# A nanobody against a Helicobacter pylori toxin

The surface this nanobody covers has two neighbouring parts: a helix face mixing polar and hydrophobic side chains, and a stretch rich in proline. It belongs to our target, an addiction module toxin of the RelE/StbE family from Helicobacter pylori. Every structure and outcome here is computed, and none comes from an experiment.

Target sequence: MLLNGFDDSVLKEVILTLRKKEPLPPPFKDHALKGIWKPYRECHIKPDILLVYLVKDDELILVRLGSHSELF

Starting nanobody: EVQLQASGGGLVQPGGSLRLSCAASGIIFRLYTMSWYRQAPGKQREVVATILKSGSTIYQDSVEGRFTISRDMAKNTVYLQMNSLKPEDTAVYFCNAFDSSSGGANYWGQGTQVTVSS

Co-folded model of the target and the binder:
């Protein structure tokens, strides 16, 4: 159910922060995606685990979660 | 005024252990995401461990299983326990405090040198 070595409590805290529309701490390397992924964003839940998401109005839409190799 | 005081660096043999401390003043510690970064000569500064406001921890792959970040709320101090040290762990180590709720306030401590030499 969970990704290898992944603790979902980190993801829950990231989601809470994003729902409050607050900036993520720098280690998450949160940034906007470009090209076909516009206007989605991604952040690094762990160095090797990425979350692709979108904040639209008051909604947080989670698109993908997985290792770098699994998503790209 | 927020201040971070990092300490505990030193010279250690490979396989040894070292514990870094970062004492914070001027902040309520549980409101911050705390991280340890390191910078080796000629390299970019990189995050090695983070402890979130909830207490959840995140590690760089190269240190996972060897390093443990922890905090003591009563002493307003974050620690980095470093075990099974390797020469590639040689770097200046910095602590960092980040407050998402204040628009991203970001504070750095002075570095402490860790040298692992055979």
């Amino acid at each position: 159910m969970l990704l290898n070595g992944f603790d979902d409590s980190v993801l829950k805290e990231v989601i809470l922060t994003l729902r409050k529309k607050e900036p993520l701490p720098p280690p998450f390397k949160d940034h906007a995606l470009k090209g076909i992924w516009k206007p989605y964003r991604e952040c690094h839940i762990k160095p090797d685990i990425l979350l692709v998401y979108l904040v639209k109005d008051d909604e947080l839409i989670l698109v993908r979660l997985g290792s770098h190799s699994e998503l790209f | 005024e927020v201040q971070l005081q990092a300490s505990g660096g030193g010279l250690v043999q490979p396989g040894g252990s070292l514990r870094l401390s970062c004492a914070a003043s001027g902040i309520i510690f549980r409101l911050y995401t705390m991280s340890w970064y390191r910078q080796a000569p000629g390299k970019q500064r990189e995050v090695v461990a983070t402890i979130l406001k909830s207490g959840s921890t995140i590690y760089q792959d190269s240190v996972e299983g060897r390093f443990t970040i922890s905090r003591d709320m009563a002493k307003n101090t974050v620690y980095l326990q470093m075990n099974s040290l390797k020469p590639e762990d040689t770097a200046v180590y910095f602590c960092n405090a980040f407050d998402s709720s204040s628009g991203g306030a970001n504070y750095w401590g002075q570095g402490t040198q860790v040298t692992v030499s055979s």

Numbering runs sequentially along each chain, without an antibody scheme. At the start, the binder's CDR2 loop meets the target's Ser9, Val10, Glu13 and Phe28. CDR3, with help from CDR1 and the framework, covers the target from Pro23 to Pro27.

## L52P, K53R, Y59F and F98Y

Do L52P, K53R, Y59F and F98Y weaken binding? Yes, they are predicted to. Beforehand, the binder's Leu52 rests against target Val10, Glu13 and Phe28, and its Phe98 lies along Pro23 to Pro26. Proline may distort CDR2, or tyrosine's hydroxyl may fit poorly, but the mutant cannot be placed reliably enough to tell. We keep the starting design.

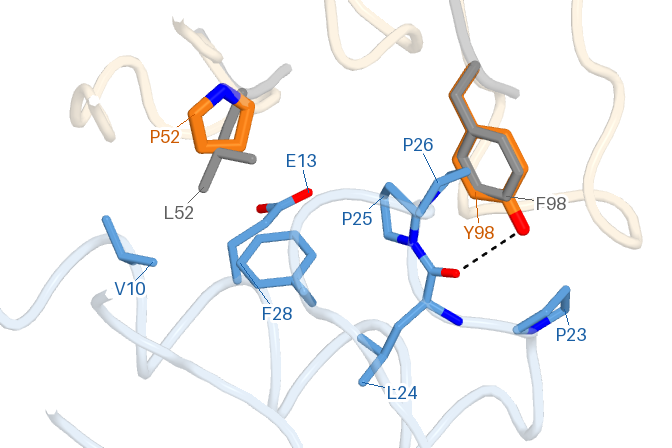
F98Y and L52P, with old side chains in gray, new ones in orange, and target Val10, Glu13, Pro23 to Pro26 and Phe28 in blue. Throughout, dashed lines are the polar contacts of just the one model drawn; the text goes by what most predictions agree on, which may be fewer bonds.

## S56N and G104Q

What do S56N and G104Q do to binding? They weaken it in the model, and both are dropped. The binder's Ser56 hydrogen bonds to target Ser9, while its Gly104 only grazes Pro23. Both replacements are larger and may crowd their loops, though the mutant's position on the target is uncertain.

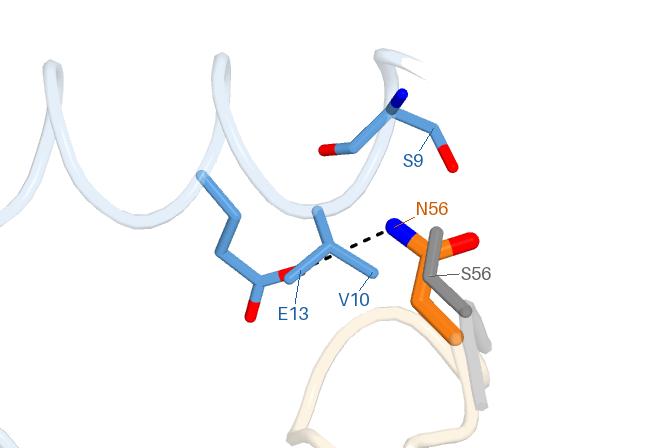
S56N beside target Ser9, Val10 and Glu13.

## S35T, K53P, A105K and N106E

How would binding shift with S35T, K53P, A105K and N106E? It would probably strengthen, and this mutant becomes the best design so far. In CDR1, Thr35 now sits against target Pro27, which serine hardly reaches, plausibly thanks to the added methyl group. Binder Pro53 gives up lysine's packing and backbone hydrogen bond with target Glu13, but may stiffen CDR2 in return. The two CDR3 substitutions leave contacts as they are, and we cannot credit any one of the four.

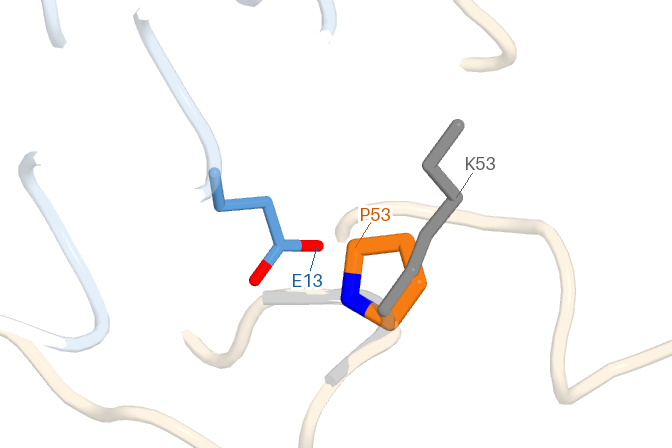
K53P next to target Glu13.

## L52F, I58T, G103S and E106I

Does a mutant with L52F, I58T, G103S and E106I match, exceed or fall short of the best design so far? Its predicted binding falls far short. The binder's Leu52 and Ile58 share a hydrophobic patch formed by target Val10 and Phe28. Enlarging one while shrinking the other could spoil that fit, but no dependable structure emerges to check this.

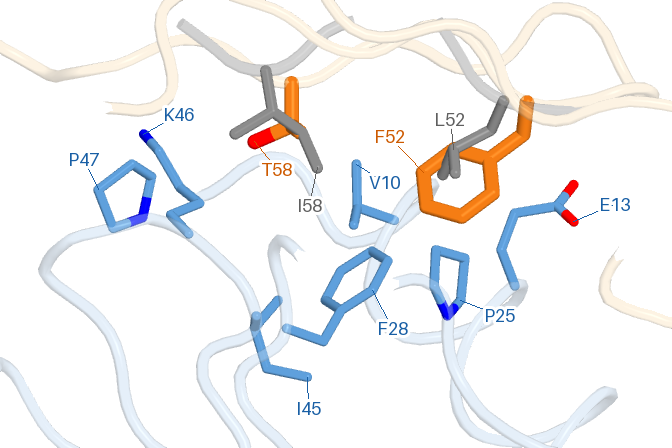
L52F and I58T with target residues including Val10, Glu13 and Phe28.

## Y59T, S100T, G103N and E106Q

Would you say Y59T, S100T, G103N and E106Q raise binding? They don't; the prediction is that they lower it. Of the four binder residues replaced, only Ser100 makes a substantial contact, a hydrogen bond to the backbone of target Pro23. Threonine keeps a hydroxyl, but its branch might misalign it. The new contacts remain unresolved.

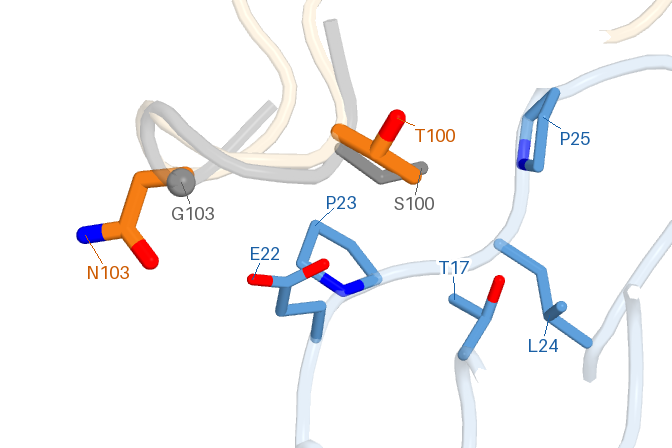
S100T and G103N near target Thr17 and Glu22 to Pro25.

## D99R

Does D99R weaken binding? No, it strengthens predicted binding, and we carry it forward. Neither aspartate nor arginine at this CDR3 position keeps a steady contact with the target, so contacts do not explain the gain. Swapping negative for positive charge might suit a site containing target Glu13 and Glu22, or might alter the loop's shape.

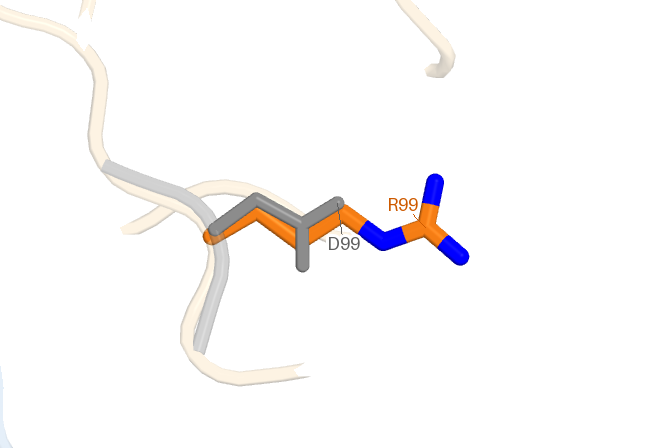
D99R, with no target residue near enough to draw.

## F98H

What does F98H do to binding? It weakens modelled binding sharply, leaving no trustworthy placement. The binder's Phe98 spans target Pro23, Leu24, Pro25 and Pro26, and proline rings pair well with aromatic faces. Histidine is smaller and more polar, so it probably covers this surface less well. Because the substitution comes alone, we can assign the loss to this position.

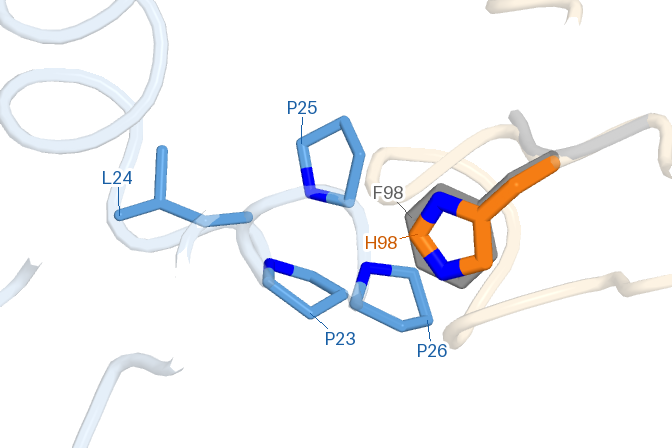
F98H laid onto the earlier design's pose, beside target Pro23 to Pro26.

## S56D, Y59V, S101N and G103D

How would binding respond to S56D, Y59V, S101N and G103D? It would likely weaken a great deal. The binder's Ser56 bonds to target Ser9, while the other three positions only brush the target. The new aspartates could be repelled by target Glu13 and Glu22, although without a settled pose that remains a guess.

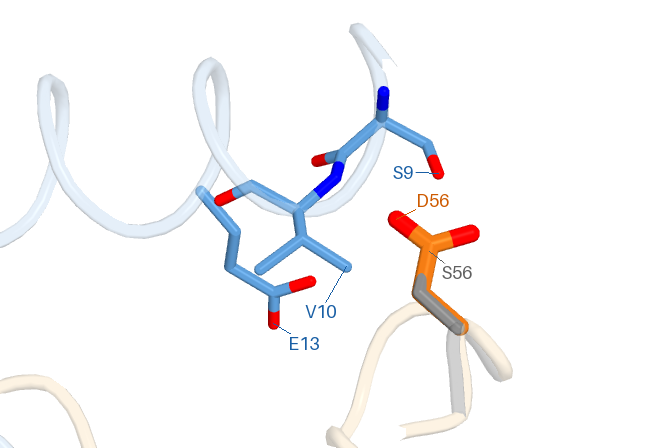
S56D superimposed on the earlier design's pose, with target Ser9, Val10 and Glu13.

## S100A and S101H

With S100A and S101H, does the binder retain, exceed or fall short of its previous binding? It falls far short in the prediction. Alanine lacks the hydroxyl that Ser100 can offer the backbone of target Pro23, and histidine adds bulk near target Glu22. Either could matter, and the mutant's geometry is too uncertain to separate them.

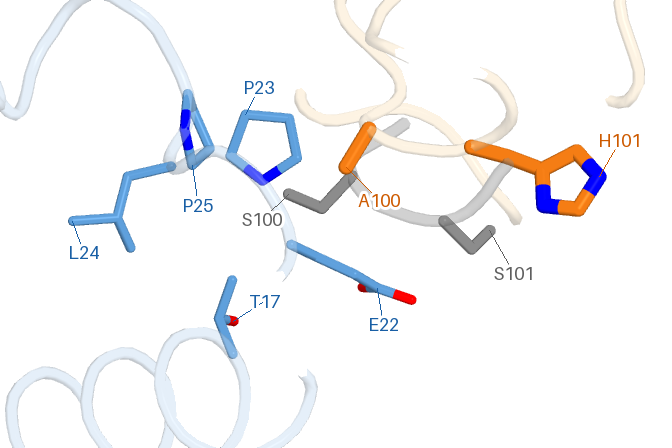
S100A and S101H alongside target Thr17 and Glu22 to Pro25.

## S54G and I58N

Do S54G and I58N raise binding? They do in the model, and both join the best design so far. Binder Asn58 loses isoleucine's packing against target Phe28, but keeps Val10 and adds a hydrogen bond to the backbone of Ile45. Gly54 gives up serine's side-chain bond to target Glu13 while retaining the backbone one.

Their neighbours adjust too. The binder's Gly55 gains a backbone bond to Glu13, and its Ser56 settles against Ser9 and Val10, while its Leu52 leaves Val10. Glycine may let CDR2 reseat itself on the helix, though neither substitution is tested alone.

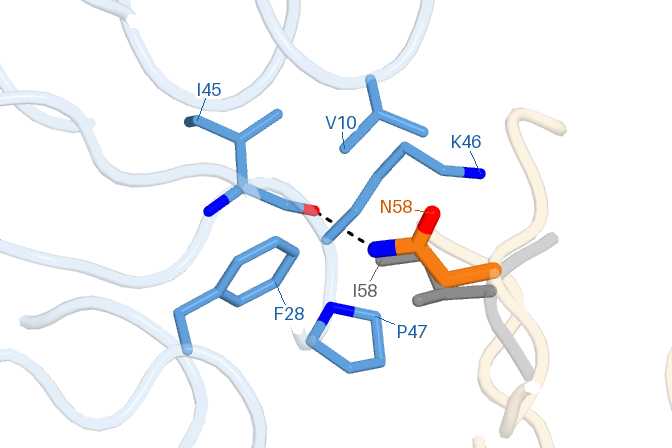
I58N among target Val10, Phe28 and Ile45 to Pro47.

## P53Y and F98W

Do P53Y and F98W weaken binding? Yes, the predicted loss is large. Binder Trp98 covers the same four target residues as phenylalanine, and Tyr53 makes only glancing contacts. However, the hydrogen bonds from binder Gly55 to target Glu13 and from Ser100 to Pro23 disappear. The larger rings may displace both loops, and new contacts, including a salt bridge from binder Glu64 to target Lys46, do not compensate.

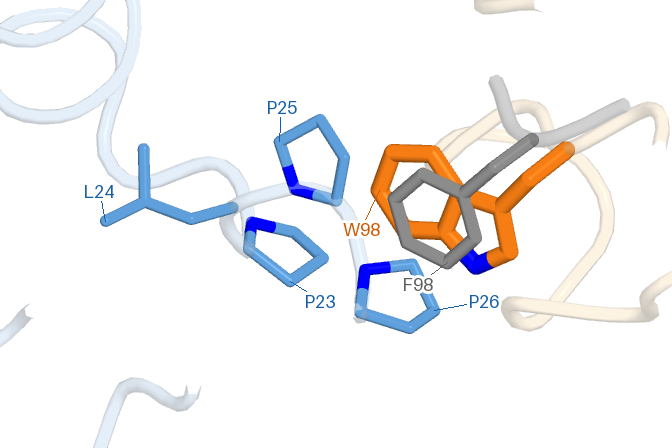
F98W against target Pro23 to Pro26.

## S101L and G103S

What do S101L and G103S do to binding? They greatly weaken it, according to the prediction, and no clear pose results. The binder's Ser101 and Gly103 merely skim target Glu22 and Pro23, respectively, so direct contacts explain little. Perhaps CDR3 needs small or flexible residues here to hold its shape.

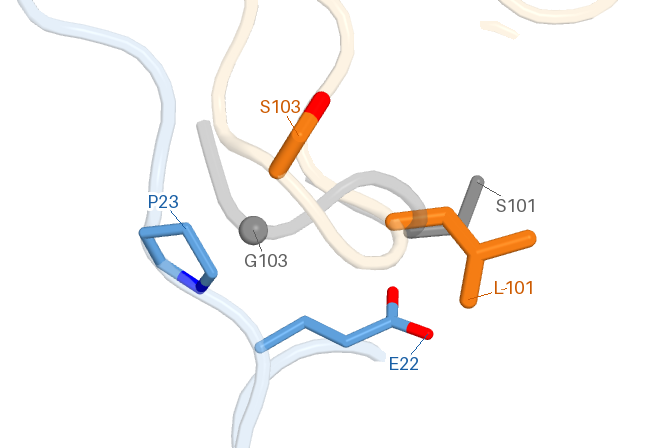
S101L and G103S near target Glu22 and Pro23.

## L52V, F98W, S100N and S101N

How would binding change if the binder took on L52V, F98W, S100N and S101N? It would probably drop steeply. Three contacts are at stake together: binder Leu52 on target Glu13 and Phe28, Phe98 on the prolines, and Ser100 on the Pro23 backbone. With no convincing model of this complex, we cannot divide the blame.

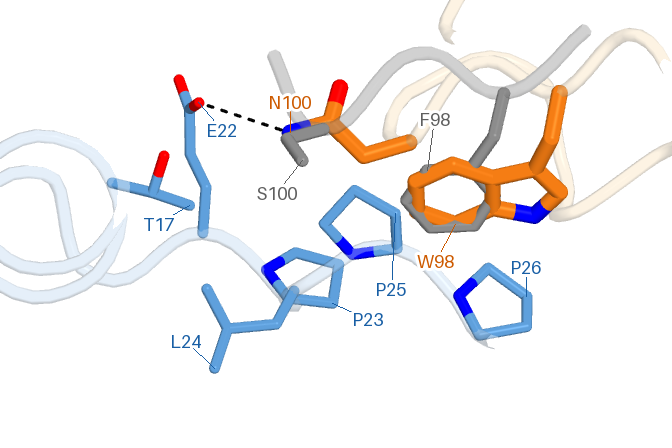
F98W and S100N with target Thr17 and Glu22 to Pro26.

## G55F

Does the G55F mutant equal, surpass or trail the best design so far? It trails in computed binding. The binder's Gly55 makes a backbone hydrogen bond to target Glu13, whereas Phe55 scarcely reaches that residue. Glycine allows backbone angles that other residues resist, and this turn may depend on them.

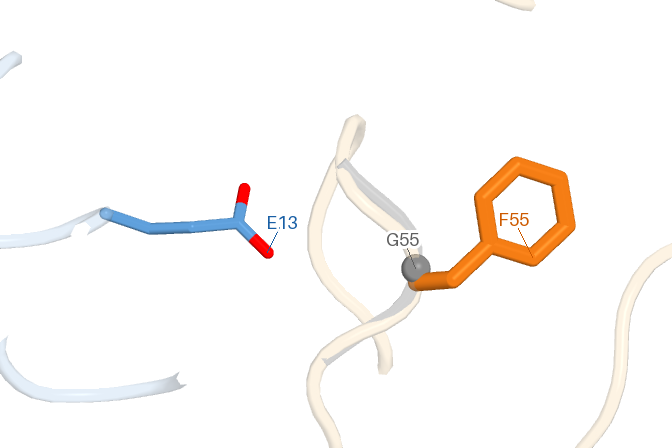
G55F beside target Glu13.

## T57V and S100N

Can T57V and S100N raise binding? No, they are expected to lower it greatly. Binder position 57 stays in faint contact with target Val10, but Asn100 loses serine's bond to the Pro23 backbone and only brushes Thr17, Glu22 and Pro23. The binder's Gly55 also loses its bond to Glu13. Those losses seem to outweigh a salt bridge gained between binder Glu64 and target Lys46.

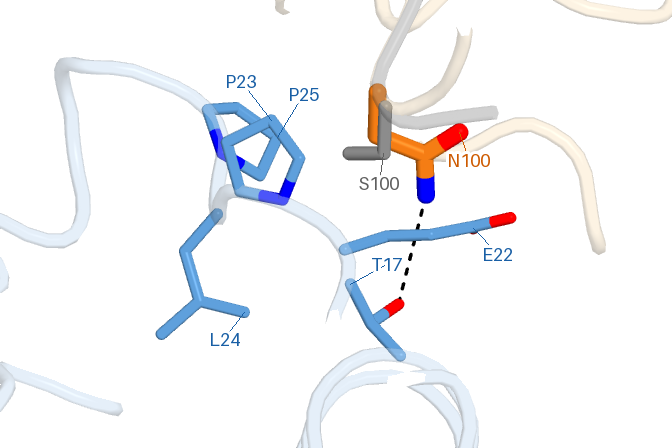
S100N near target Thr17 and Glu22 to Pro25.

## S100Y and S101G

Do S100Y and S101G weaken binding? Yes, severely, in the prediction. Tyrosine carries its hydroxyl much farther out than serine, probably too far to reproduce the bond to target Pro23, and glycine may loosen CDR3. Where this mutant sits is unclear.

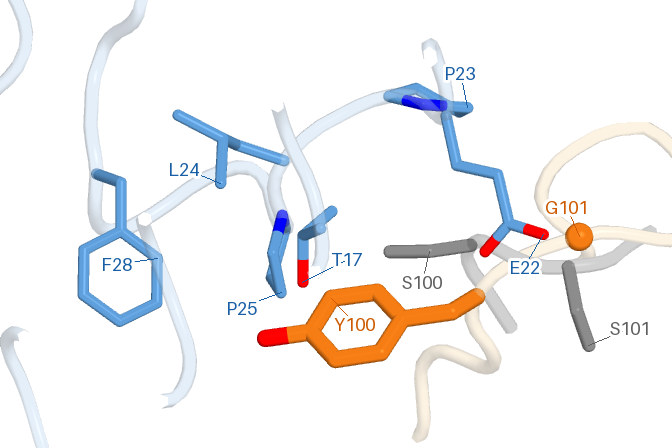
S100Y and S101G with target Thr17, Glu22 to Pro25 and Phe28.

## L52R and F98L

What happens to binding with L52R and F98L? It is predicted to become much weaker. Arginine brings a charge where the binder's Leu52 meets target Glu13 and Phe28, while Leu98 offers the target's prolines no aromatic face. Both could cost hydrophobic packing, although the new contacts cannot be established.

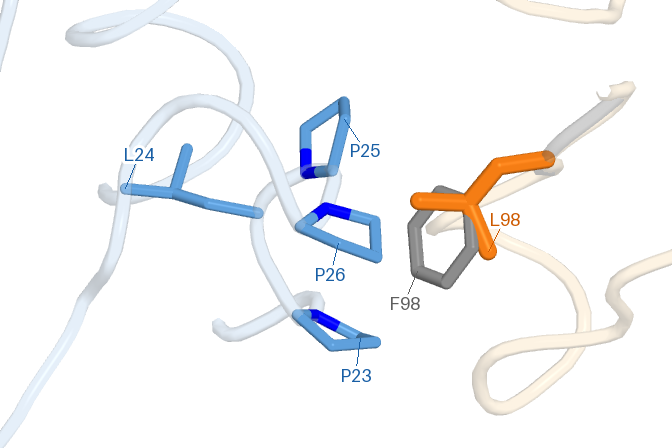
F98L placed on the earlier design's pose, next to target Pro23 to Pro26.

## N58F and S101A

How would binding shift with N58F and S101A? It would likely weaken by a wide margin. Binder Phe58 lies against target Pro27 and Phe28, giving up asparagine's contact with Val10 and its bond to the Ile45 backbone. The binder's Leu52 regains Val10, and Ala101, like serine, just grazes Glu22. Hydrophobic contact may be a poor trade for that hydrogen bond, though S101A could also contribute.

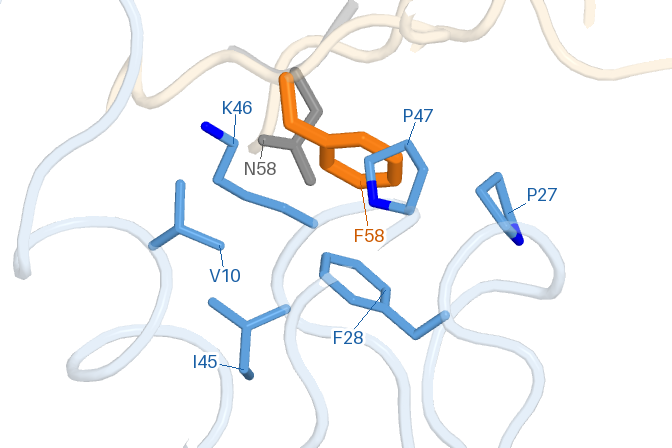
N58F among target Val10, Pro27, Phe28 and Ile45 to Pro47.

## The resulting design

The best design overall carries S35T, K53P, S54G, I58N, D99R, A105K and N106E. Its predicted binding is far better than that of the starting nanobody, and its interface is modelled with moderate confidence.

Final sequence: EVQLQASGGGLVQPGGSLRLSCAASGIIFRLYTMTWYRQAPGKQREVVATILPGGSTNYQDSVEGRFTISRDMAKNTVYLQMNSLKPEDTAVYFCNAFRSSSGGKEYWGQGTQVTVSS

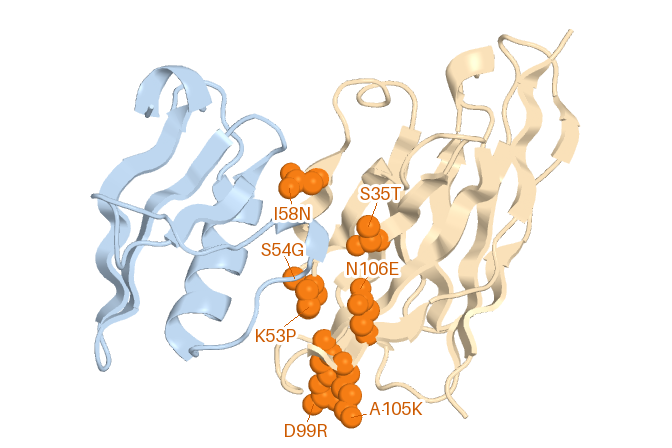
The whole final complex, with the target pale blue, the binder pale orange and side chains that differ from the start as orange spheres.

## What this target wants from a binder

On the target's proline-rich stretch, the predictions favor phenylalanine at binder position 98, supported by Thr33 against Pro25 and by Thr35 and Val47 against Pro27. They also favor a small hydrogen bond donor, serine, at position 100 for the Pro23 backbone. Every mutant that replaces Phe98 or Ser100 fares worse, although only F98H is tested alone.

On the helix, they favor a compact CDR2, with Gly54 and Gly55 offering their backbones to target Glu13, and Ser56 bonding to Ser9 and Glu13. Binder Leu52 supplies a medium-sized hydrophobic side chain for target Phe28, and Asn58 a polar one for the Ile45 backbone. Arginine is preferred to aspartate at position 99, despite making no steady contact.

The predictions argue against bulky rings at binder positions 55, 58 and 100 and, more tentatively, against replacing Ser101 or Gly103. Across this surface, they favor keeping the backbone hydrogen bonds and the phenylalanine's fit over adding larger side chains.